The target is a DUF1971 domain-containing protein from an unclassified Symbiopectobacterium. Its binding site is a face of beta strands and neighboring loops, where aromatic and methionine side chains lie alongside a few polar ones.

Target sequence: MMISIPENYIHKYASTFWSHDSLPELVLGIHASKPGVYGSLSVMQGAVSYQVFSAADAPMPDSETRIEAGAFWVMTPDQWQRIAPLTEDSYFMIDFFADPEVKLQGFGLNKVLNVVERGIE

The binder is a nanobody, starting from this sequence: QVQLQESGGGLVQAGGSLRLSCAGSGRTSGVLIMAWFRQAPGKEREFVSSIHLLTGETVYRDSVKGRFTIARDNAANAVYLQMNSLKPEDTAVYYCAAWDVRRQYTYWGQGTQVTVSS

Computed backbone of the complex, before any changes:
């Protein structure tokens, strides 16, 4: 079954175009969208792996999906997830959507994503 | 449905310039990213450049940086590719692509031939 973003949701935030070398550390680690926040992962060049985890500290993903250039993937809210570039030439980005009534606070990616704590400190 | 129509291709000598255009029509409300790809004979289709239609951010494959410029006209649902300092290795069919990020569809044009002679 194909997951789609609810039709009444509106665009809230766009990432930059990321390469293998410019991907923020937050996205390289296991993270989750804020409640009710969907993402649309778009791949322009290369390929990326979209991984879903049962918990923030899970050692292995429950699932992994390869997304090729010209393709998309919907990132559902409230899932532990990670994006891993599969090629050095990868270019990709994420557009984020939520209900018009949701007010998202924060700066940059912190507006749409929850940070996974590193334990110490 | 989104329909994409490329124009502006042709034959040009090395060092010359061409400007490609891509006009989108149909249901374009979810289209947030437009891009150019190219395919030379016997090769895989490869990414050239893209632009995000809301932010205006651009990205280019390394081999065209400094020579090619992508630009948008949001009122027309159109993008352009200005190609300067053309080289024979730029010879390819150039395809316009549009990402409908809400519906997970990528739409493709039919392509326009660019031929750079030495």
């Amino acid at each position: 079954m194909m997951i789609s973003i609810p039709e009444n949701y509106i665009h809230k935030y766009a990432s930059t175009f990321w390469s293998h070398d410019s991907l923020p550390e937050l996205v390289l680690g296991i993270h989750a969208s804020k409640p009710g926040v969907y993402g649309s992962l778009s791949v322009m060049q290369g390929a990326v792996s979209y991984q879903v985890f049962s918990a923030a500290d899970a050692p292995m993903p429950d699932s992994e999906t390869r997304i090729e250039a010209g393709a998309f993937w919907v990132m559902t809210p409230d899932q532990w997830q990670r994006i891993a570039p599969l090629t050095e030439d990868s270019y990709f980005m994420i557009d984020f959507f939520a209900d018009p009534e949701v007010k998202l606070q924060g700066f940059g990616l912190n507006k749409v994503l929850n940070v996974v704590e590193r334990g110490i400190e | 449905q989104v329909q994409l129509q490329e124009s502006g291709g042709g034959l040009v000598q090395a060092g010359g310039s061409l400007r490609l255009s891509c006009a989108g029509s149909g249901r374009t409300s979810g289209v947030l990213i437009m891009a150019w790809f190219r395919q030379a004979p016997g090769k895989e289709r490869e990414f050239v450049s893209s632009i995000h239609l809301l932010t205006g951010e651009t990205v280019y494959r390394d081999s065209v940086k400094g020579r090619f410029t992508i630009a948008r006209d949001n009122a027309a649902n159109a993008v352009y590719l200005q190609m300067n300092s053309l080289k024979p290795e730029d010879t390819a069919v150039y395809y316009c692509a549009a990402w409908d990020v809400r519906r997970q569809y990528t739409y493709w044009g039919q392509g326009t031939q660019v031929t750079v002679s030495s």

All structures here are computer models, and every effect on binding is predicted from them rather than measured. Residues are numbered sequentially along each chain, not by an antibody scheme.

Initially, the nanobody's CDR1 loop rests on target Met44, Met93 and Asp95, CDR2 covers the area around target Phe17, and CDR3 spans target Phe72 and Phe97. Each variant is made from, and compared with, the working design, meaning the best one so far.

## Variant 1: positions 32 and 100

L32R + D100K is predicted to weaken binding. In CDR1, Leu32 leans on target Asp95, but arginine finds no steady partner despite its complementary charge. CDR3 position 100 only grazes target Phe72 either way. A new salt bridge from binder Arg103 to target Glu7 apparently cannot compensate.

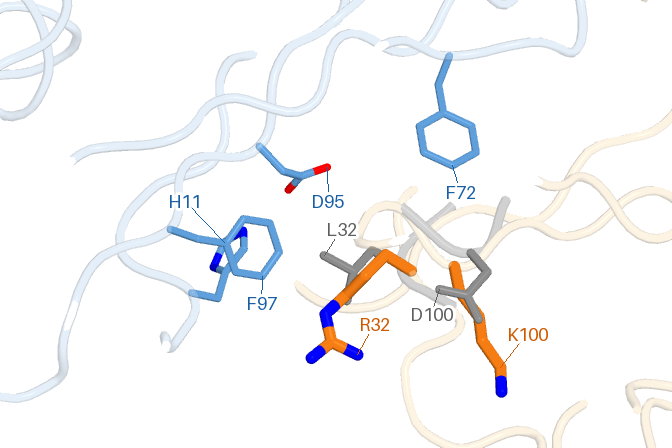
L32R + D100K, with old side chains in gray, new ones in orange, and target His11, Phe72, Asp95 and Phe97 in blue. These views use one predicted model apiece and draw its polar contacts as dashes; some don't hold up in repeat predictions, and the text doesn't count them.

## Variant 2: positions 52 and 54

H52D + L54R, both in CDR2, is predicted to destabilize the complex. Replacing His52 removes a hydrogen bond to target Asp95 and contact with target Ala14. Arg54 forms a salt bridge to that same aspartate, but placing another carboxylate nearby may cost more than the bridge returns.

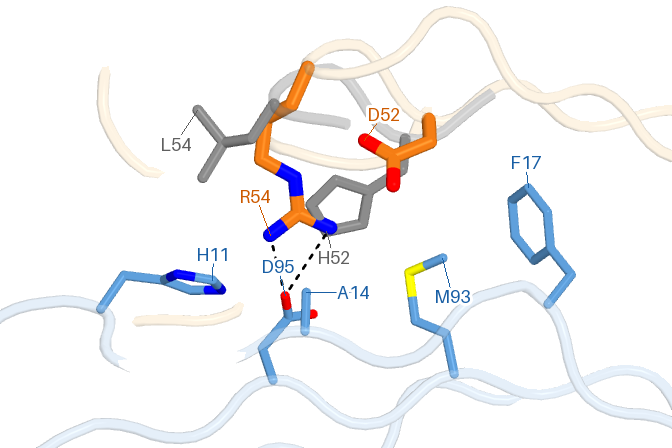
H52D + L54R beside target His11, Phe17, Met93 and Asp95.

## Variant 3: positions 50 and 99

S50R + W99L is predicted to weaken binding greatly. In CDR3, Trp99 covers target Ser42, Met44, Gly70 and Phe72, whereas leucine reaches only Met44 and Phe72. Arg50 brings a charge to CDR2 while merely brushing hydrophobic target residues. Either substitution could be responsible.

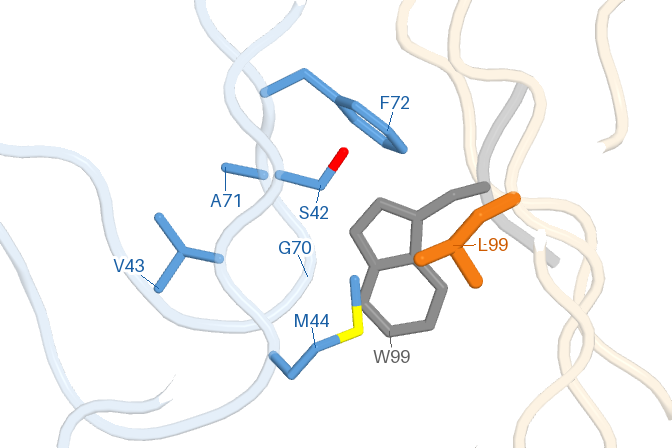
W99L among target Ser42, Met44, Gly70 and Phe72.

## Variant 4: positions 59 and 101

V59T + V101L leaves predicted binding about the same and is not kept. In CDR2, Thr59 holds target Phe17 but releases Tyr91. In CDR3, Leu101 gives up target Phe72 and a backbone hydrogen bond to target Ser40, instead nestling against that serine and Asp95. These trades may cancel.

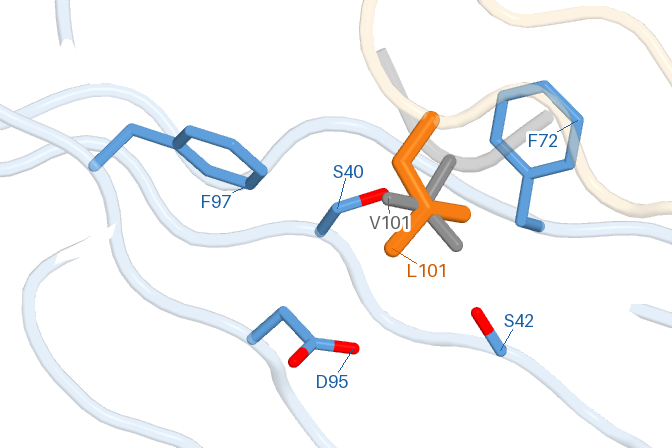
V101L near target Ser40, Phe72, Asp95 and Phe97.

## Variant 5: positions 59 and 100

With V59K + D100V, the complex is predicted to be less stable. Lys59 retains target Tyr91 but leaves Phe17, whose ring probably suits valine better. Val100 stays at the margin of the interface, while its neighbor Val101 loses target Phe72.

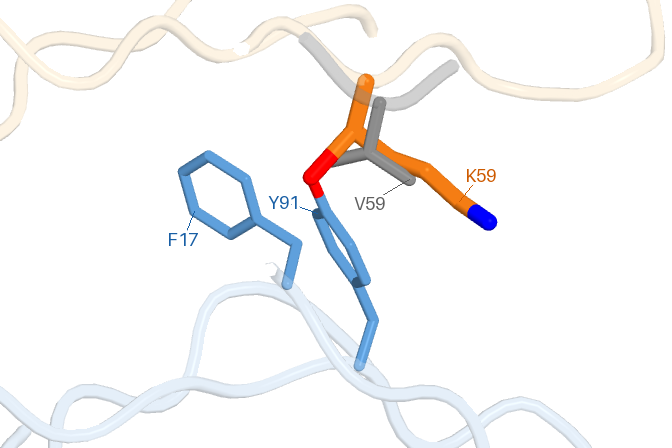
V59K beside target Phe17 and Tyr91.

## Variant 6: positions 102 and 104

R102Y + Q104V is predicted to strengthen binding. In CDR3, Tyr102 keeps arginine's contact with target Phe97 and its hydrogen bond to the Tyr9 backbone, trading the other backbone bonds for target Ile5. Val104 adds target Met2 and Ser4. Broader nonpolar contact may explain the gain, and both substitutions enter the working design.

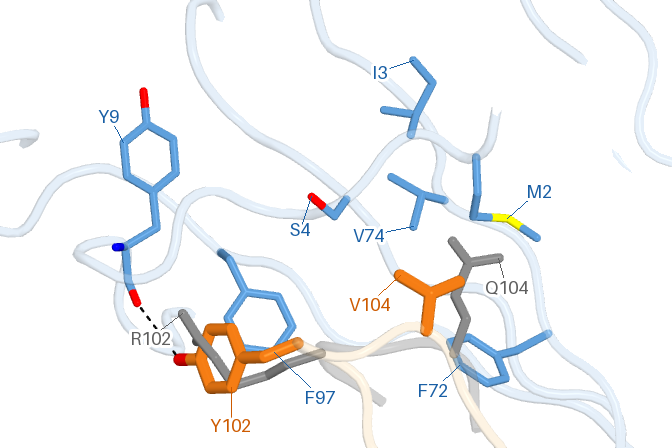
R102Y + Q104V with target Met2, Ser4, Tyr9, Phe72 and Phe97.

## Variant 7: positions 99 and 104

W99F + V104Q is predicted to stabilize the complex further. Phe99 preserves aromatic contact with target Met44, Gly70 and Phe72, though it loses Ser42 and a hydrogen bond to the Ala71 backbone. The restored Gln104 now hydrogen-bonds to target Ser40 and the Trp73 backbone, perhaps because the smaller ring lets CDR3 settle differently. The working design becomes the starting sequence with W99F + R102Y.

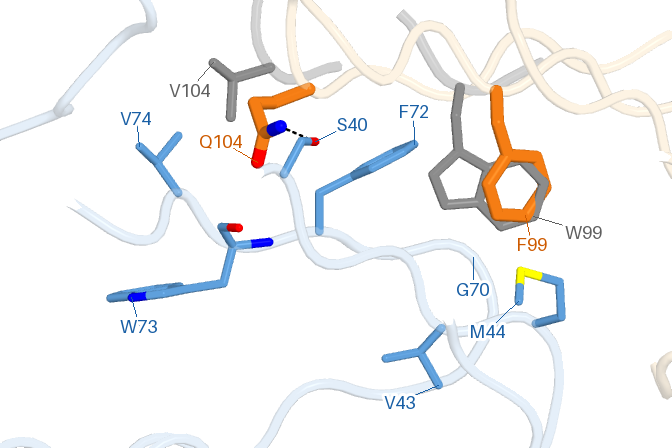
W99F + V104Q with target Ser40, Met44, Phe72 and Trp73.

## Variant 8: positions 57 and 101

E57V + V101N is predicted to destabilize the complex severely. In CDR2, Glu57 touches target Thr16 and hydrogen-bonds to the Phe17 backbone, and valine does neither. Asn101 bonds to target Ser40 and Ser42, but burying an amide between aromatic rings may carry a desolvation cost.

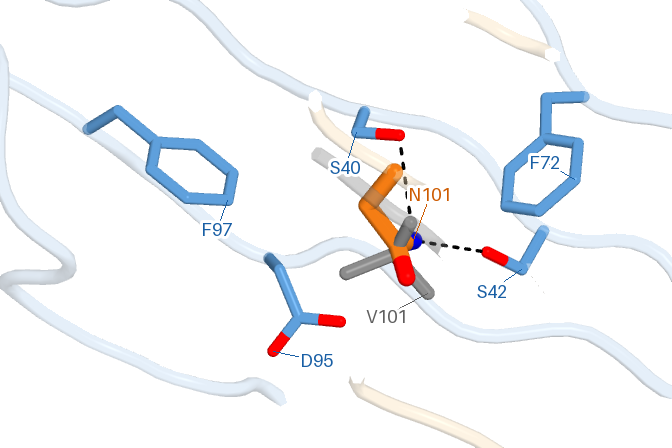
V101N among target Ser40, Ser42, Phe72 and Phe97.

## Variant 9: positions 32 and 102

For L32F + Y102E, the prediction is weaker binding. Phe32 adds target Phe97, but Glu102 loses all of tyrosine's steady contacts, with target Ile5, Pro6, Glu7 and Phe97. Repulsion from target Glu7 is a plausible contributor.

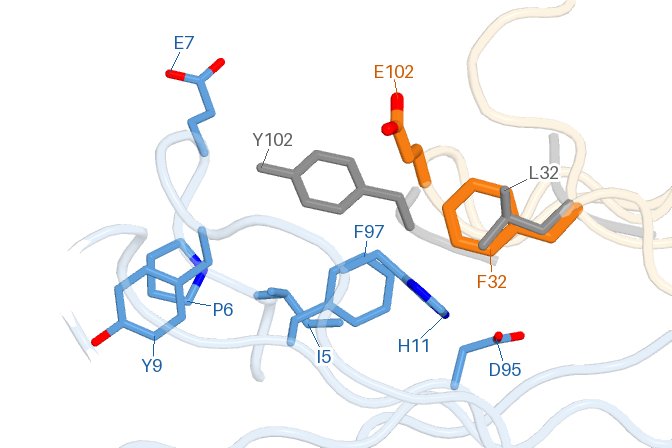
L32F + Y102E with target Ile5, Glu7, His11 and Phe97.

## Variant 10: positions 59 and 102

V59N + Y102W is predicted to weaken binding. Asn59 gains a hydrogen bond to target Tyr91. Trp102 still meets target Ile5 and Phe97 but drops the bonds to the Pro6 and Glu7 backbone, suggesting that a larger ring cannot replace a well-placed donor.

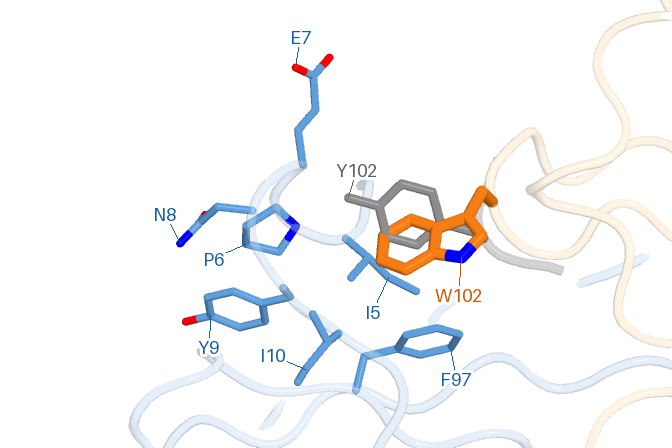
Y102W beside target Ile5, Pro6, Glu7 and Phe97.

## Variant 11: positions 33 and 54

I33A + L54I is predicted to weaken binding sharply. Ile33 in CDR1 bridges target Phe17 and Met93, while alanine reaches only the methionine. Ile54 keeps leucine's contact with target His11, so lost hydrophobic bulk at position 33 is the likelier cause, though it is not tested alone.

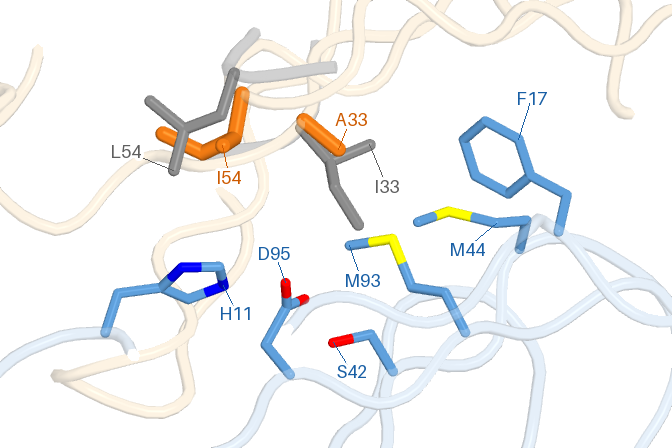
I33A + L54I with target His11, Phe17 and Met93.

## Variant 12: positions 33 and 55

I33H + T55M is predicted to destabilize the complex. His33 gains target Met44 and a hydrogen bond to Asp95 but leaves Phe17, and binder His52 loses target Phe17 and Met93. Met55 in CDR2 only skims the surface. The new bond seems to come at the expense of packing.

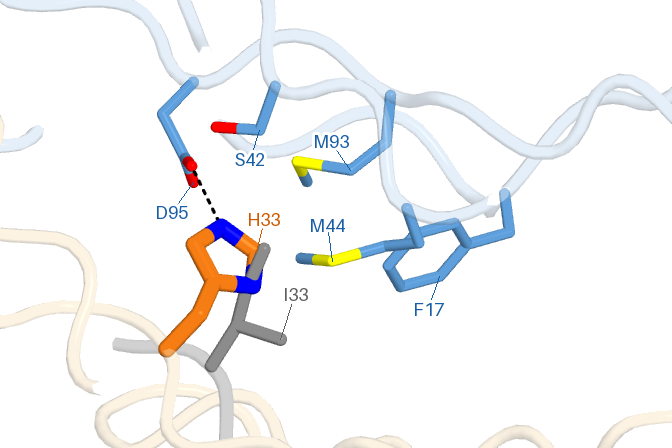
I33H among target Phe17, Met44, Met93 and Asp95.

## Variant 13: positions 31 and 102

V31I + Y102R makes little difference to predicted binding, so the working design stands. CDR1 position 31 has no lasting target contact with either residue. Arg102 touches target Phe97 and bonds to the backbone of Pro6, Glu7 and Tyr9, apparently doing much the same job as tyrosine.

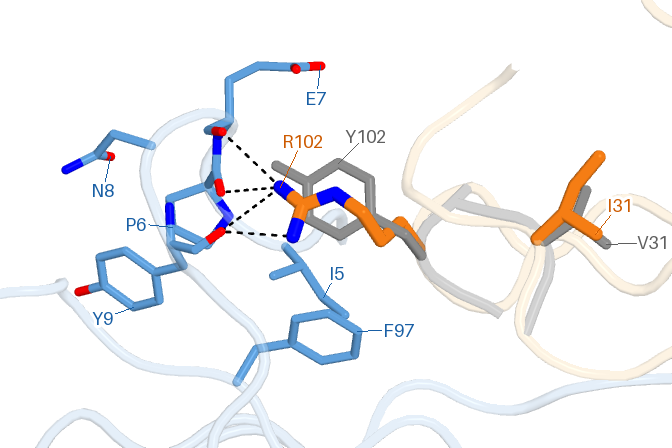
V31I + Y102R with target Pro6, Glu7, Tyr9 and Phe97.

## Variant 14: positions 52 and 101

H52M + V101H is predicted to destabilize the complex substantially. Met52 keeps target Phe17 and Met93 but loses the hydrogen bond to Asp95. His101 picks up a bond to that aspartate while abandoning target Ser40 and Phe97. Supplying the bond from another loop appears insufficient.

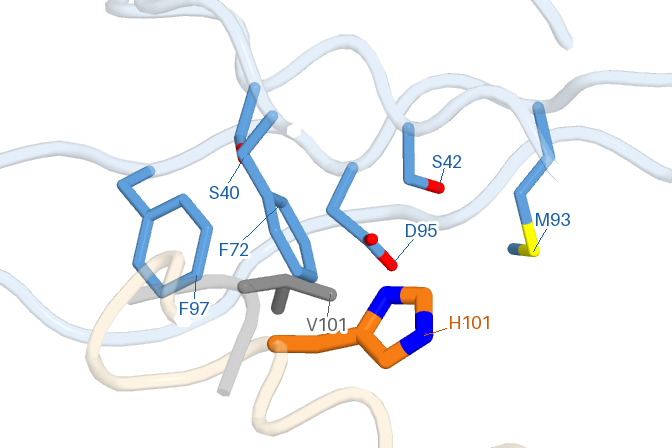
V101H near target Ser40, Phe72, Asp95 and Phe97.

## Variant 15: positions 32 and 33

L32M + I33K is predicted to weaken binding. Met32 swaps target His11 for Phe97, and Lys33 gains a salt bridge to target Asp95 and a hydrogen bond to Ser42. The cost may lie in burying lysine's charge, or in the hydrogen bonds that binder Val101 and Gln104 lose to target Ser40 and Trp73, respectively.

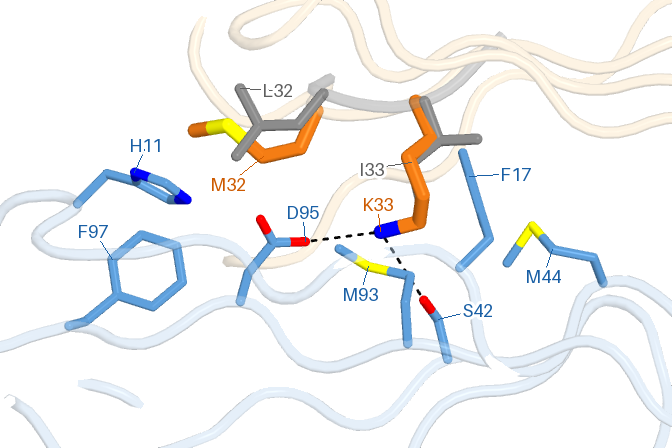
L32M + I33K with target His11, Ser42, Asp95 and Phe97.

## Variant 16: positions 32 and 100

With L32G + D100R, predicted binding is far weaker. Gly32 loses target His11 and Asp95, Arg100 hardly meets the target, and binder Gln104 loses its hydrogen bonds to target Ser40 and Trp73. Glycine's flexibility or the charge reversal could be unsettling the loops.

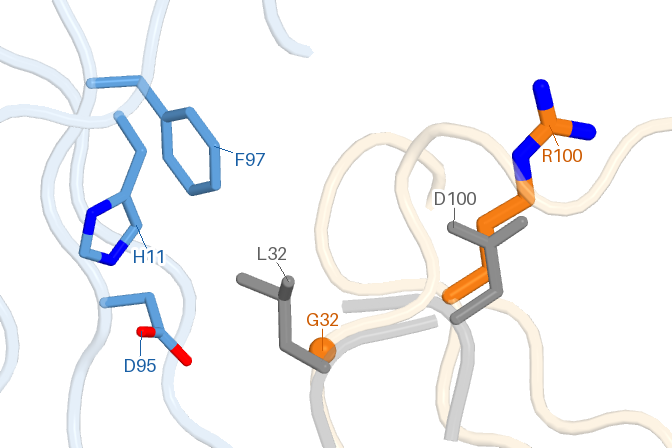
L32G + D100R with target His11, Asp95 and Phe97.

## Variant 17: positions 32 and 100

L32A + D100E leaves the predicted stability of the complex essentially unchanged and is not adopted. Ala32 sheds most of leucine's contact with target His11 and Asp95, suggesting that this contact is dispensable. Glu100 remains peripheral but preserves the negative charge, unlike the lysine, valine and arginine tried there.

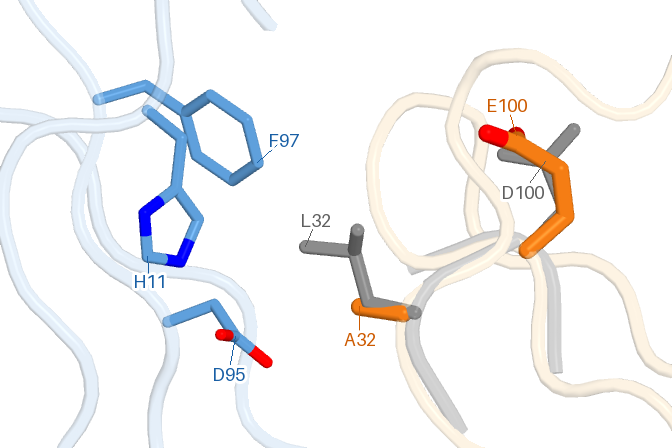
L32A + D100E with target His11, Asp95 and Phe97.

## Variant 18: positions 57 and 106

E57D + T106L is predicted to strengthen binding, and both substitutions are kept. The shorter Asp57 retains target Thr16 and the Phe17 backbone bond. In CDR3, Leu106 rests against target Gly70, replacing threonine's hydrogen bond. Binder Ile33, Ser50 and His52 gain target Met44, Phe17 and Ala14, respectively, suggesting a closer fit that neither substitution can claim alone.

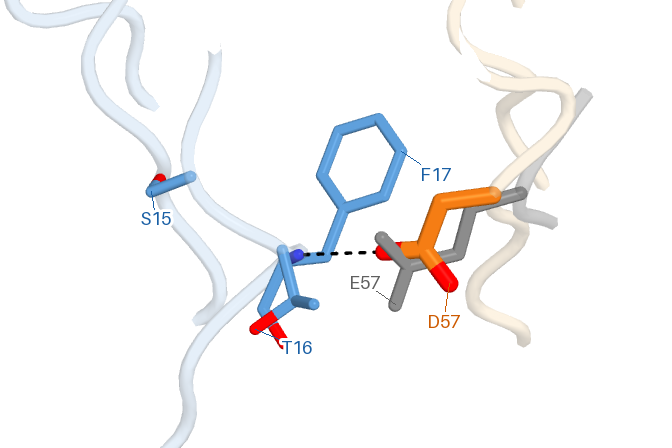
E57D beside target Ser15, Thr16 and Phe17.

## The resulting design

The best design overall carries E57D + W99F + R102Y + T106L. It is predicted to bind far more strongly than the starting nanobody, and its interface is modelled with confidence.

Final sequence: QVQLQESGGGLVQAGGSLRLSCAGSGRTSGVLIMAWFRQAPGKEREFVSSIHLLTGDTVYRDSVKGRFTIARDNAANAVYLQMNSLKPEDTAVYYCAAFDVYRQYLYWGQGTQVTVSS

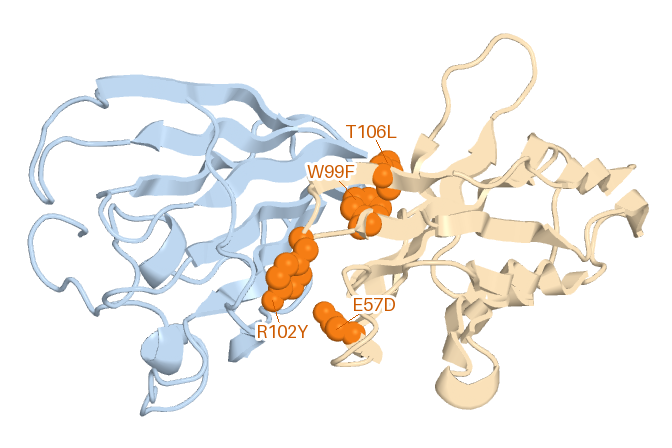
The final complex, with the target pale blue, the binder pale orange, and side chains that differ from the start as orange spheres.

## What this target wants

The predictions favor hydrophobic coverage of target Phe17, Met44, Phe72, Met93 and Phe97. On the binder, that means isoleucine at 33, an aromatic ring at 99, preferably phenylalanine, and valine or leucine at 101.

Around this core, they favor specific hydrogen bonds: binder His52 to target Asp95, an acidic residue at 57 to the target's Phe17 backbone, and binder Gln104 to target Ser40. Binder position 102 suits tyrosine or arginine, which both touch target Phe97 and bond to the nearby loop backbone. Leucine at 106 is favored together with aspartate at 57. Position 100 seems best left acidic, although its contacts do not explain why.

Because substitutions come in pairs, these individual preferences are inferences. The predictions discourage shrinking position 33, putting polar side chains at 33 or 101, and placing an acid at 52 or 102. They also caution against chasing target Asp95, since every variant that adds a salt bridge or a new hydrogen bond to it is predicted to weaken binding.